Side-chain chemistry of a minibinder against the RCK C-terminal domain of GSU1016

A surface rich in charged and polar groups is already well served by water, so a binder must repay the cost of displacing that water with hydrogen bonds, paired charges and close packing. This is the problem posed by the RCK C-terminal domain of GSU1016, an uncharacterized transporter from Geobacter sulfurreducens.

Target sequence: VSEEEITVDRSEYDYRRIFVSNPRVAGRQLGELNLFENYGATVTRVRRGDDDFLPHDDMVLELGDRVRVVTHRDHMAEVTAFFGD

Starting minibinder, 74 residues: HPDDRIRRITINLRARNEGGGWDDITATLEIPESLLRRSKGELHRAALDQIRRQAKNPDQYEAFAHALVIYAQQ

Folding the sequences together gives this model.
């Protein structure tokens, strides 16, 4: 077993709560969006109405869902545009 | 076989608090070396699964997975 330690200053990473307003995103499974591969982005929470859900790849997004997204600040505008707002 | 060895990686995330000090949180991941060579998505999913089992703060635990993927690409 190899042991390693890394330390990360998370100041360059940011989060944003984004409504799913793009109809091309709605109806798709979260895992098929390839957000990490395309944007280095991760959805950490999905809110639907008053309910919070932990995301998983099989989860189908719907218009009006709010997603909390974490990514490097340089990619946040692209991710926001992807979801439609 | 080196590709089958388990890497134990401790990730320390630091953030400035309002008092000018640091708030640190940590997670320890056990990652097969062969997984470090797979796609970013596979590594990210594996890291996320382990982090979630450690009951870490949901708002921050995705940064641990990002840190691992960034580390593996170096």
């Amino acid at each position: 077993v190899s042991e390693e330690e890394i330390t990360v200053d998370r100041s360059e990473y940011d989060y944003r709560r984004i409504f799913v307003s793009n109809p091309r995103v709605a109806g798709r499974q979260l895992g098929e969006l390839n957000l990490f591969e395309n944007y280095g982005a991760t959805v950490t929470r999905v809110r639907r109405g008053d309910d919070d859900f932990l995301p998983h790849d099989d989860m189908v997004l719907e218009l009006g869902d709010r997603v909390r997204v974490v990514t490097h600040r340089d990619h946040m505008a692209e991710v926001t545009a992807f979801f439609g707002d | 076989h080196p590709d089958d060895r388990i890497r134990r990686i401790t990730i320390n995330l630091r953030a400035r608090n309002e008092g000018g000090g640091w708030d640190d949180i940590t997670a320890t991941l056990e990652i097969p070396e062969s997984l470090l060579r797979r796609s970013k998505g596979e590594l990210h999913r594996a890291a996320l699964d382990q982090i979630r089992r450690q009951a870490k703060n949901p708002d921050q635990y995705e940064a641990f997975a990002h840190a691992l993927v960034i580390y593996a690409q170096q």

All structures and binding outcomes here are computational estimates, and none has been measured. Mutations always refer to the binder, and each variant is built from and compared with the baseline, the best design so far.

(1) P58L, D59N and V69N alter helix 3 of the starting design, which has no reliably modelled pose from which to read contacts. The predicted affinity of this variant far exceeds that of the baseline, and all three mutations are carried forward. Leu58 rests against target Arg45, Asp52 and Leu54, and Asn59 hydrogen-bonds to the same arginine. Asn69 hydrogen-bonds to target Thr42 and the backbone of Gly40 and Val70. Added packing and polar pairing plausibly cooperate, but no mutation can be credited alone.

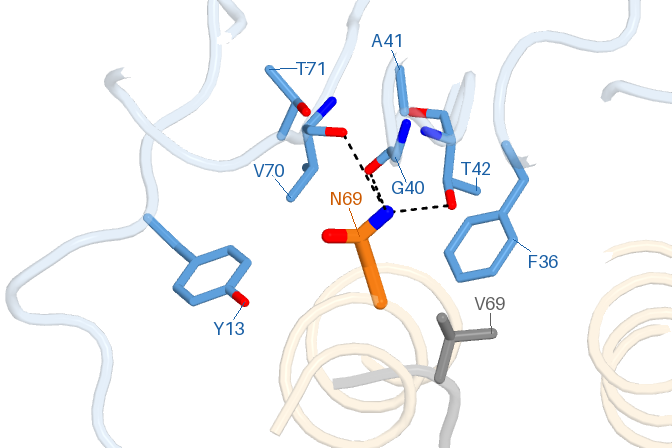
V69N near target Gly40, Thr42 and Val70, with the old binder laid onto the new pose, the old side chain gray, the new one orange and target residues blue. These views use one predicted model apiece and draw its polar contacts as dashes; some don't hold up in repeat predictions, and the text doesn't count them.

(2) R8H replaces a strand 1 arginine that contacts target Val1 and forms a salt bridge with target Glu3. With this mutation, the computed verdict for binding is essentially no change, and the baseline stands. His8 loses the salt bridge but preserves the packing and the backbone pairing with target Ser2 and Glu4, suggesting that the charge is dispensable.

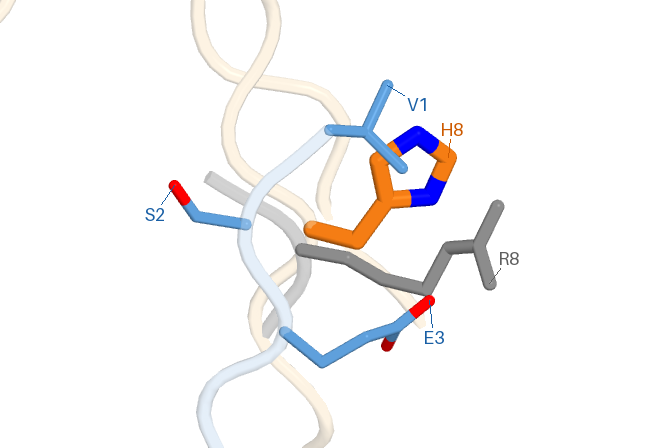
R8H beside target Val1, Ser2 and Glu3.

(3) L58I exchanges the leucine lying against target Arg45, Asp52 and Leu54 for its isomer. In the predictions, the mutation appears neutral, and leucine is retained. Ile58 meets the same residues, so this patch seems to accept either branching pattern.

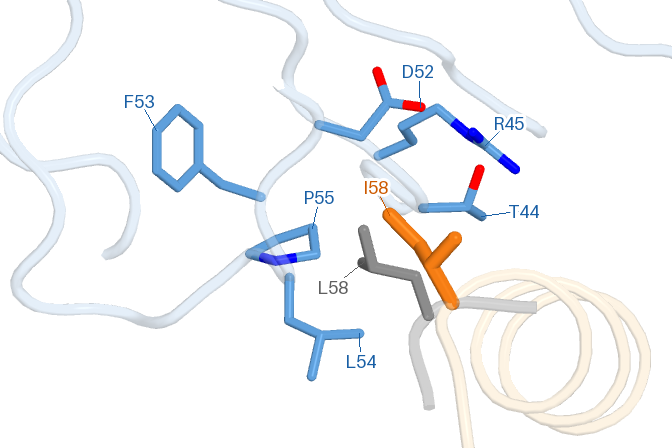
L58I with target Arg45, Asp52, Phe53 and Leu54.

(4) L58I recurs with H66R and N69A, which replace a helix 3 histidine touching target Val70 and the asparagine bonded to target Gly40, Thr42 and Val70. In short, binding is expected to be worse, and the variant is set aside. Ile58 maintains its packing, Ala69 forfeits the hydrogen bonds, and Arg66 reaches target Tyr15 but lies near target Arg10. Since L58I alone is neutral, the lost bonds or repulsion between the arginines are likelier causes.

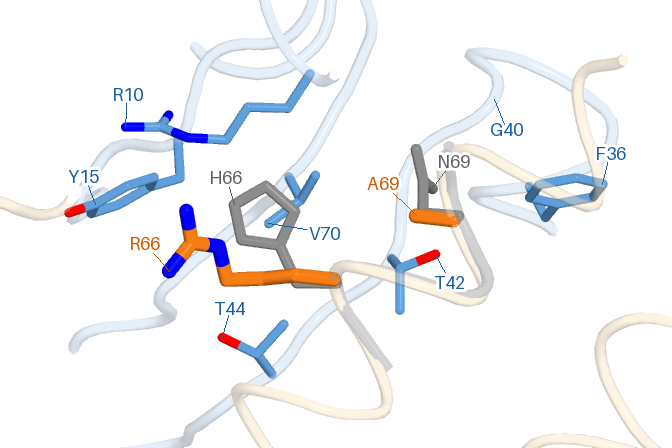
N69A and H66R among target Arg10, Tyr15, Thr42 and Val70.

(5) L58D puts a carboxylate where leucine meets target Arg45, Asp52 and Leu54. Of the two designs, the better predicted binder is by far the baseline, which stays. Asp58 only grazes target Arg45 and Leu54 and forms no salt bridge. A short, strongly hydrated side chain probably cannot replace the nonpolar contact, even beside a positive charge.

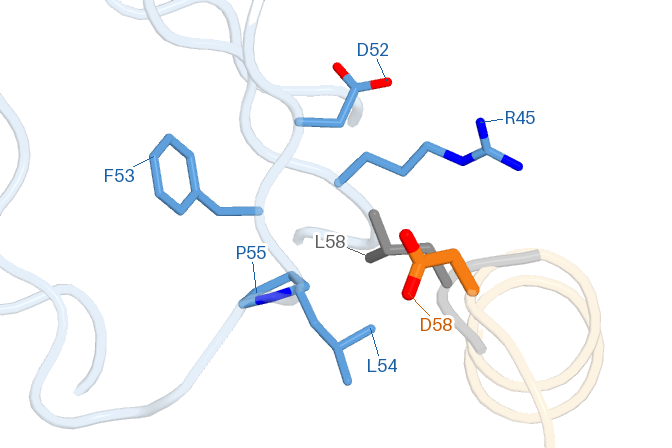
L58D with target Arg45, Asp52 and Leu54.

(6) N69F substitutes an aromatic ring for the amide bonded to target Gly40, Thr42 and Val70. The modelled affinity trails that of the baseline by a wide margin, so asparagine remains. Phe69 contacts target Tyr13, Val70 and Thr71 without the former hydrogen bonds, while binder Ala72 loses contact with target Phe36. The ring may be too bulky to preserve the helix's fit.

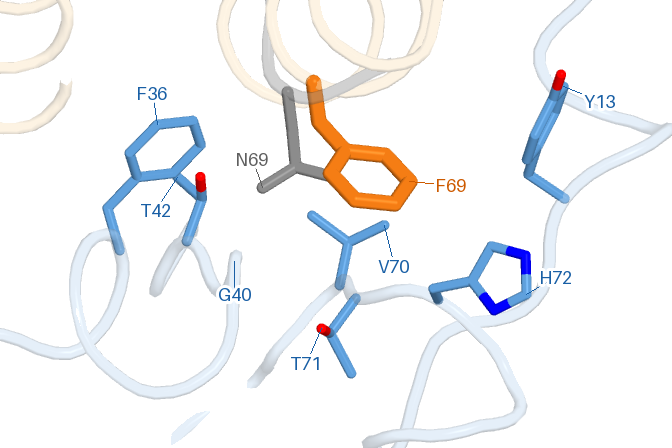
N69F among target Tyr13, Thr42, Val70 and Thr71.

(7) Q73N shortens a helix 3 amide that touches target Tyr13, Phe36 and Gly40 and hydrogen-bonds to that glycine's backbone. The computed verdict for binding is improvement, and the variant becomes the baseline. Asn73 keeps the hydrogen bond and both aromatic contacts, and binder Gln74 gains a bond to the backbone of target Asp9. The shorter side chain may let the binder's C-terminus settle more favorably.

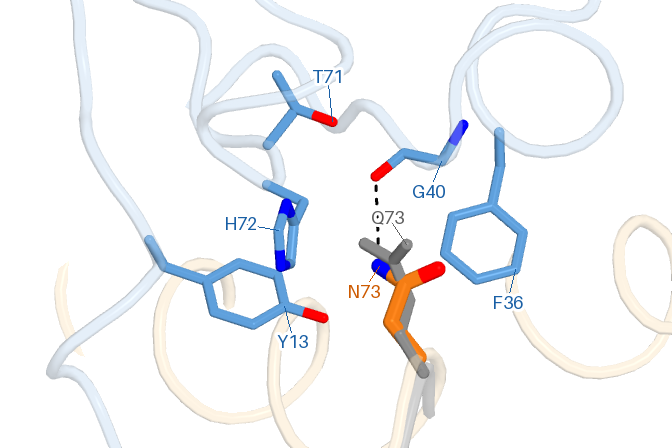
Q73N beside target Tyr13, Phe36 and Gly40.

(8) G41A, N69L and N73Q change a helix 2 glycine that scarcely reaches target Phe36 and Glu37, and both asparagines bonded to target Gly40. The combination appears neutral for predicted binding and is not adopted. Ala41 now rests on target Phe36 and Glu37, and Gln73 retains the backbone bond. Leu69 trades hydrogen bonds for broader packing that includes target Tyr13, Phe36 and Ala41. Nonpolar contact may therefore offset both the lost bonds and the reversal of Q73N.

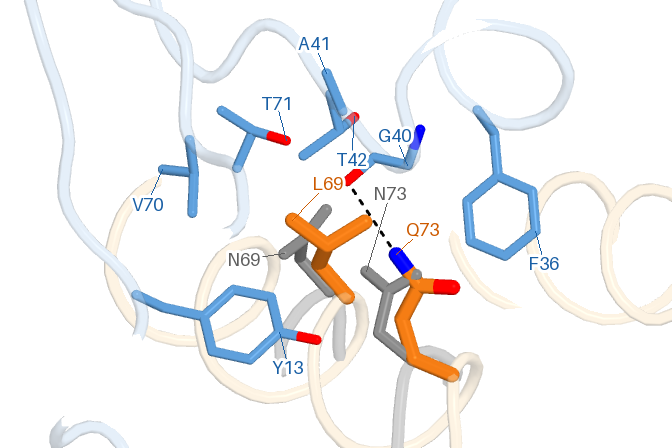
N69L and N73Q among target Tyr13, Phe36, Gly40 and Thr42.

(9) R8H, H66Y and I70Y replace the arginine paired with target Glu3, the histidine on target Val70, and an isoleucine against target Val8, Arg10 and Tyr13. In brief, the prediction is weaker binding, and the baseline holds. His8 still pairs with the target backbone and Tyr66 hydrogen-bonds to target Arg10, but Tyr70 finds no lasting contact. Losing the isoleucine's packing is a plausible cause, although no variant isolates it.

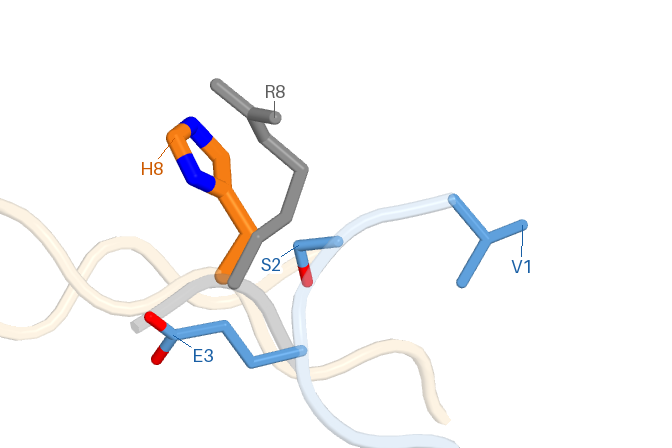
R8H with target Val1, Ser2 and Glu3.

(10) R8H, G41K and A72F alter the same arginine, the glycine near target Phe36 and Glu37, and a helix 3 alanine on that phenylalanine. Between variant and baseline, the better predicted binder is probably the baseline, which is kept. His8 lacks the salt bridge, Lys41 hydrogen-bonds to target Asn34, and Phe72 still touches target Phe36. These contacts do not clearly explain the result.

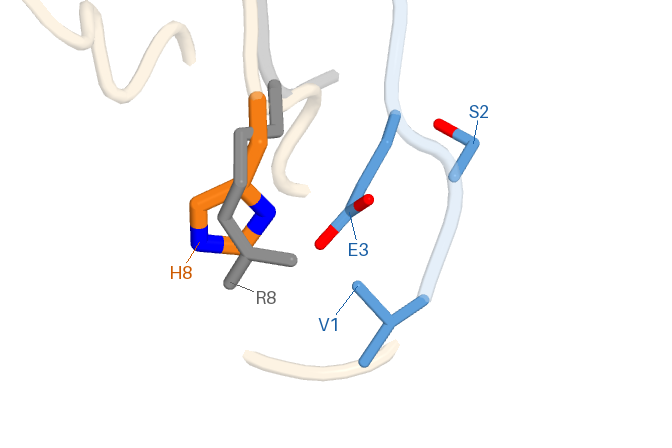
R8H next to target Val1, Ser2 and Glu3.

(11) E62N neutralizes a helix 3 glutamate that forms salt bridges with target Arg45 and Arg68 and a hydrogen bond with target Thr44. The expected affinity falls below that of the baseline, so glutamate stays. Asn62 preserves the hydrogen bond but neither salt bridge, which suggests that the negative charge itself matters.

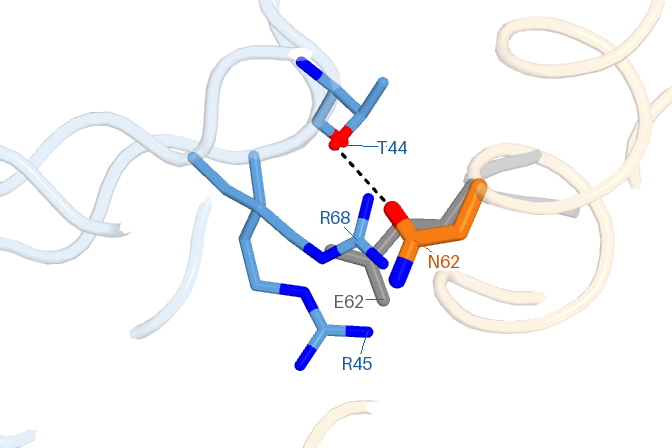
E62N with target Thr44, Arg45 and Arg68.

(12) R8L, N73L and Q74K replace the arginine paired with target Glu3 and two amides bonded to the target backbone, Asn73 at Gly40 and Gln74 at Thr7 and Asp9. The computed verdict for binding is severe impairment, and none is retained. Leu8 keeps the strand pairing, but Leu73 merely brushes target Phe36 and Lys74 has no stable partner. Because R8H sheds the same salt bridge without evident cost, the C-terminal losses seem the likelier explanation.

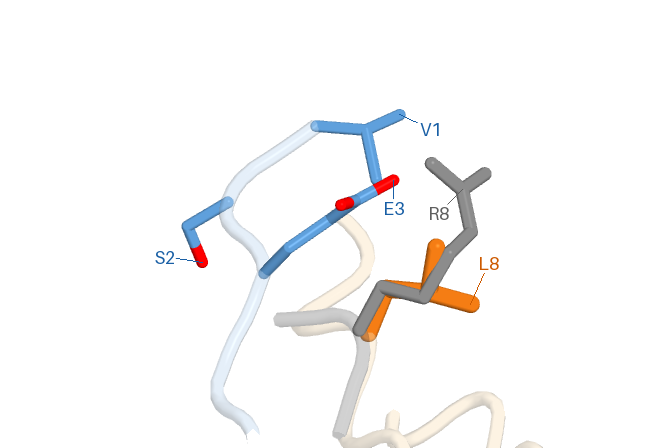
R8L beside target Val1, Ser2 and Glu3.

(13) A72V enlarges the alanine touching target Phe36. In the predictions, it appears to boost binding, and it joins the baseline. Val72 contacts the same ring and gains no new partner. Its extra methyl groups may simply fit that surface more snugly.

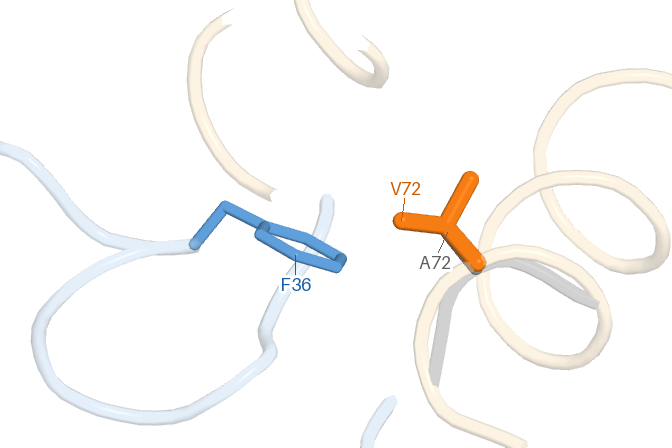
A72V beside target Phe36.

(14) W22E replaces a strand 2 tryptophan that has no persistent target contact. In short, weaker binding is expected, and tryptophan is kept. Glu22 gains a salt bridge with target Arg10, so its own contacts do not explain the decline. Contacts shift along strand 1, hinting that the tryptophan supports the binder's fold.

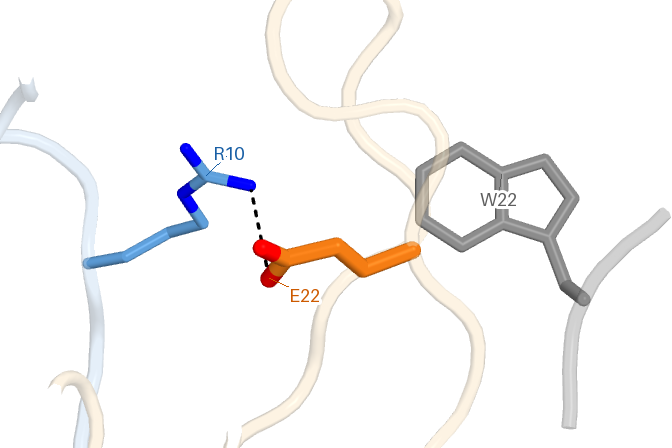
W22E near target Arg10, with the old binder laid onto the new pose.

The best design overall is variant 13, which carries P58L, D59N, V69N, A72V and Q73N. It has a confidently modelled interface and is predicted to bind far better than the start.

Final sequence: HPDDRIRRITINLRARNEGGGWDDITATLEIPESLLRRSKGELHRAALDQIRRQAKNLNQYEAFAHALNIYVNQ

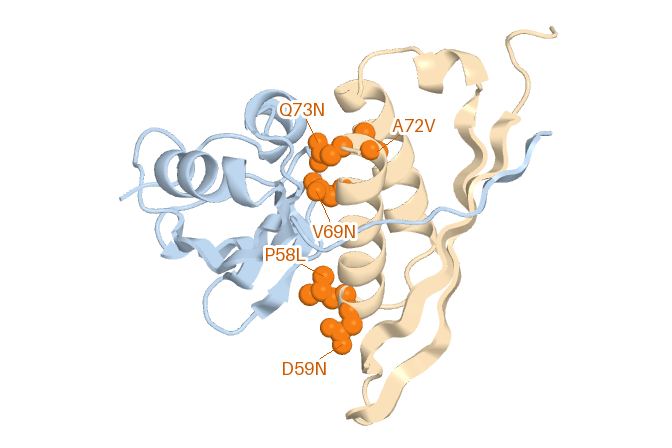
The final complex, with the target pale blue, the binder pale orange and side chains that differ from the start as orange spheres.

The predictions favor a binder that pairs strand 1 with the backbone of target Ser2, Glu4 and Ile6, while helix 3 supplies much of the side-chain recognition. Helix 2 adds contacts untested by mutation, including salt bridges from binder Arg45 to target Glu37 and Asp57. Along helix 3, the favored residues are leucine or isoleucine at 58, glutamate at 62 facing the target's arginines, valine at 72 against target Phe36, and probably isoleucine at 70. Amides at 69, 73 and 74 suit the target's exposed backbone, with asparagine preferred at 73 and leucine tolerated at 69 in one combination. The predictions argue against aspartate at 58, phenylalanine at 69, loss of the charge at 62, and trading binder Trp22 for a salt bridge.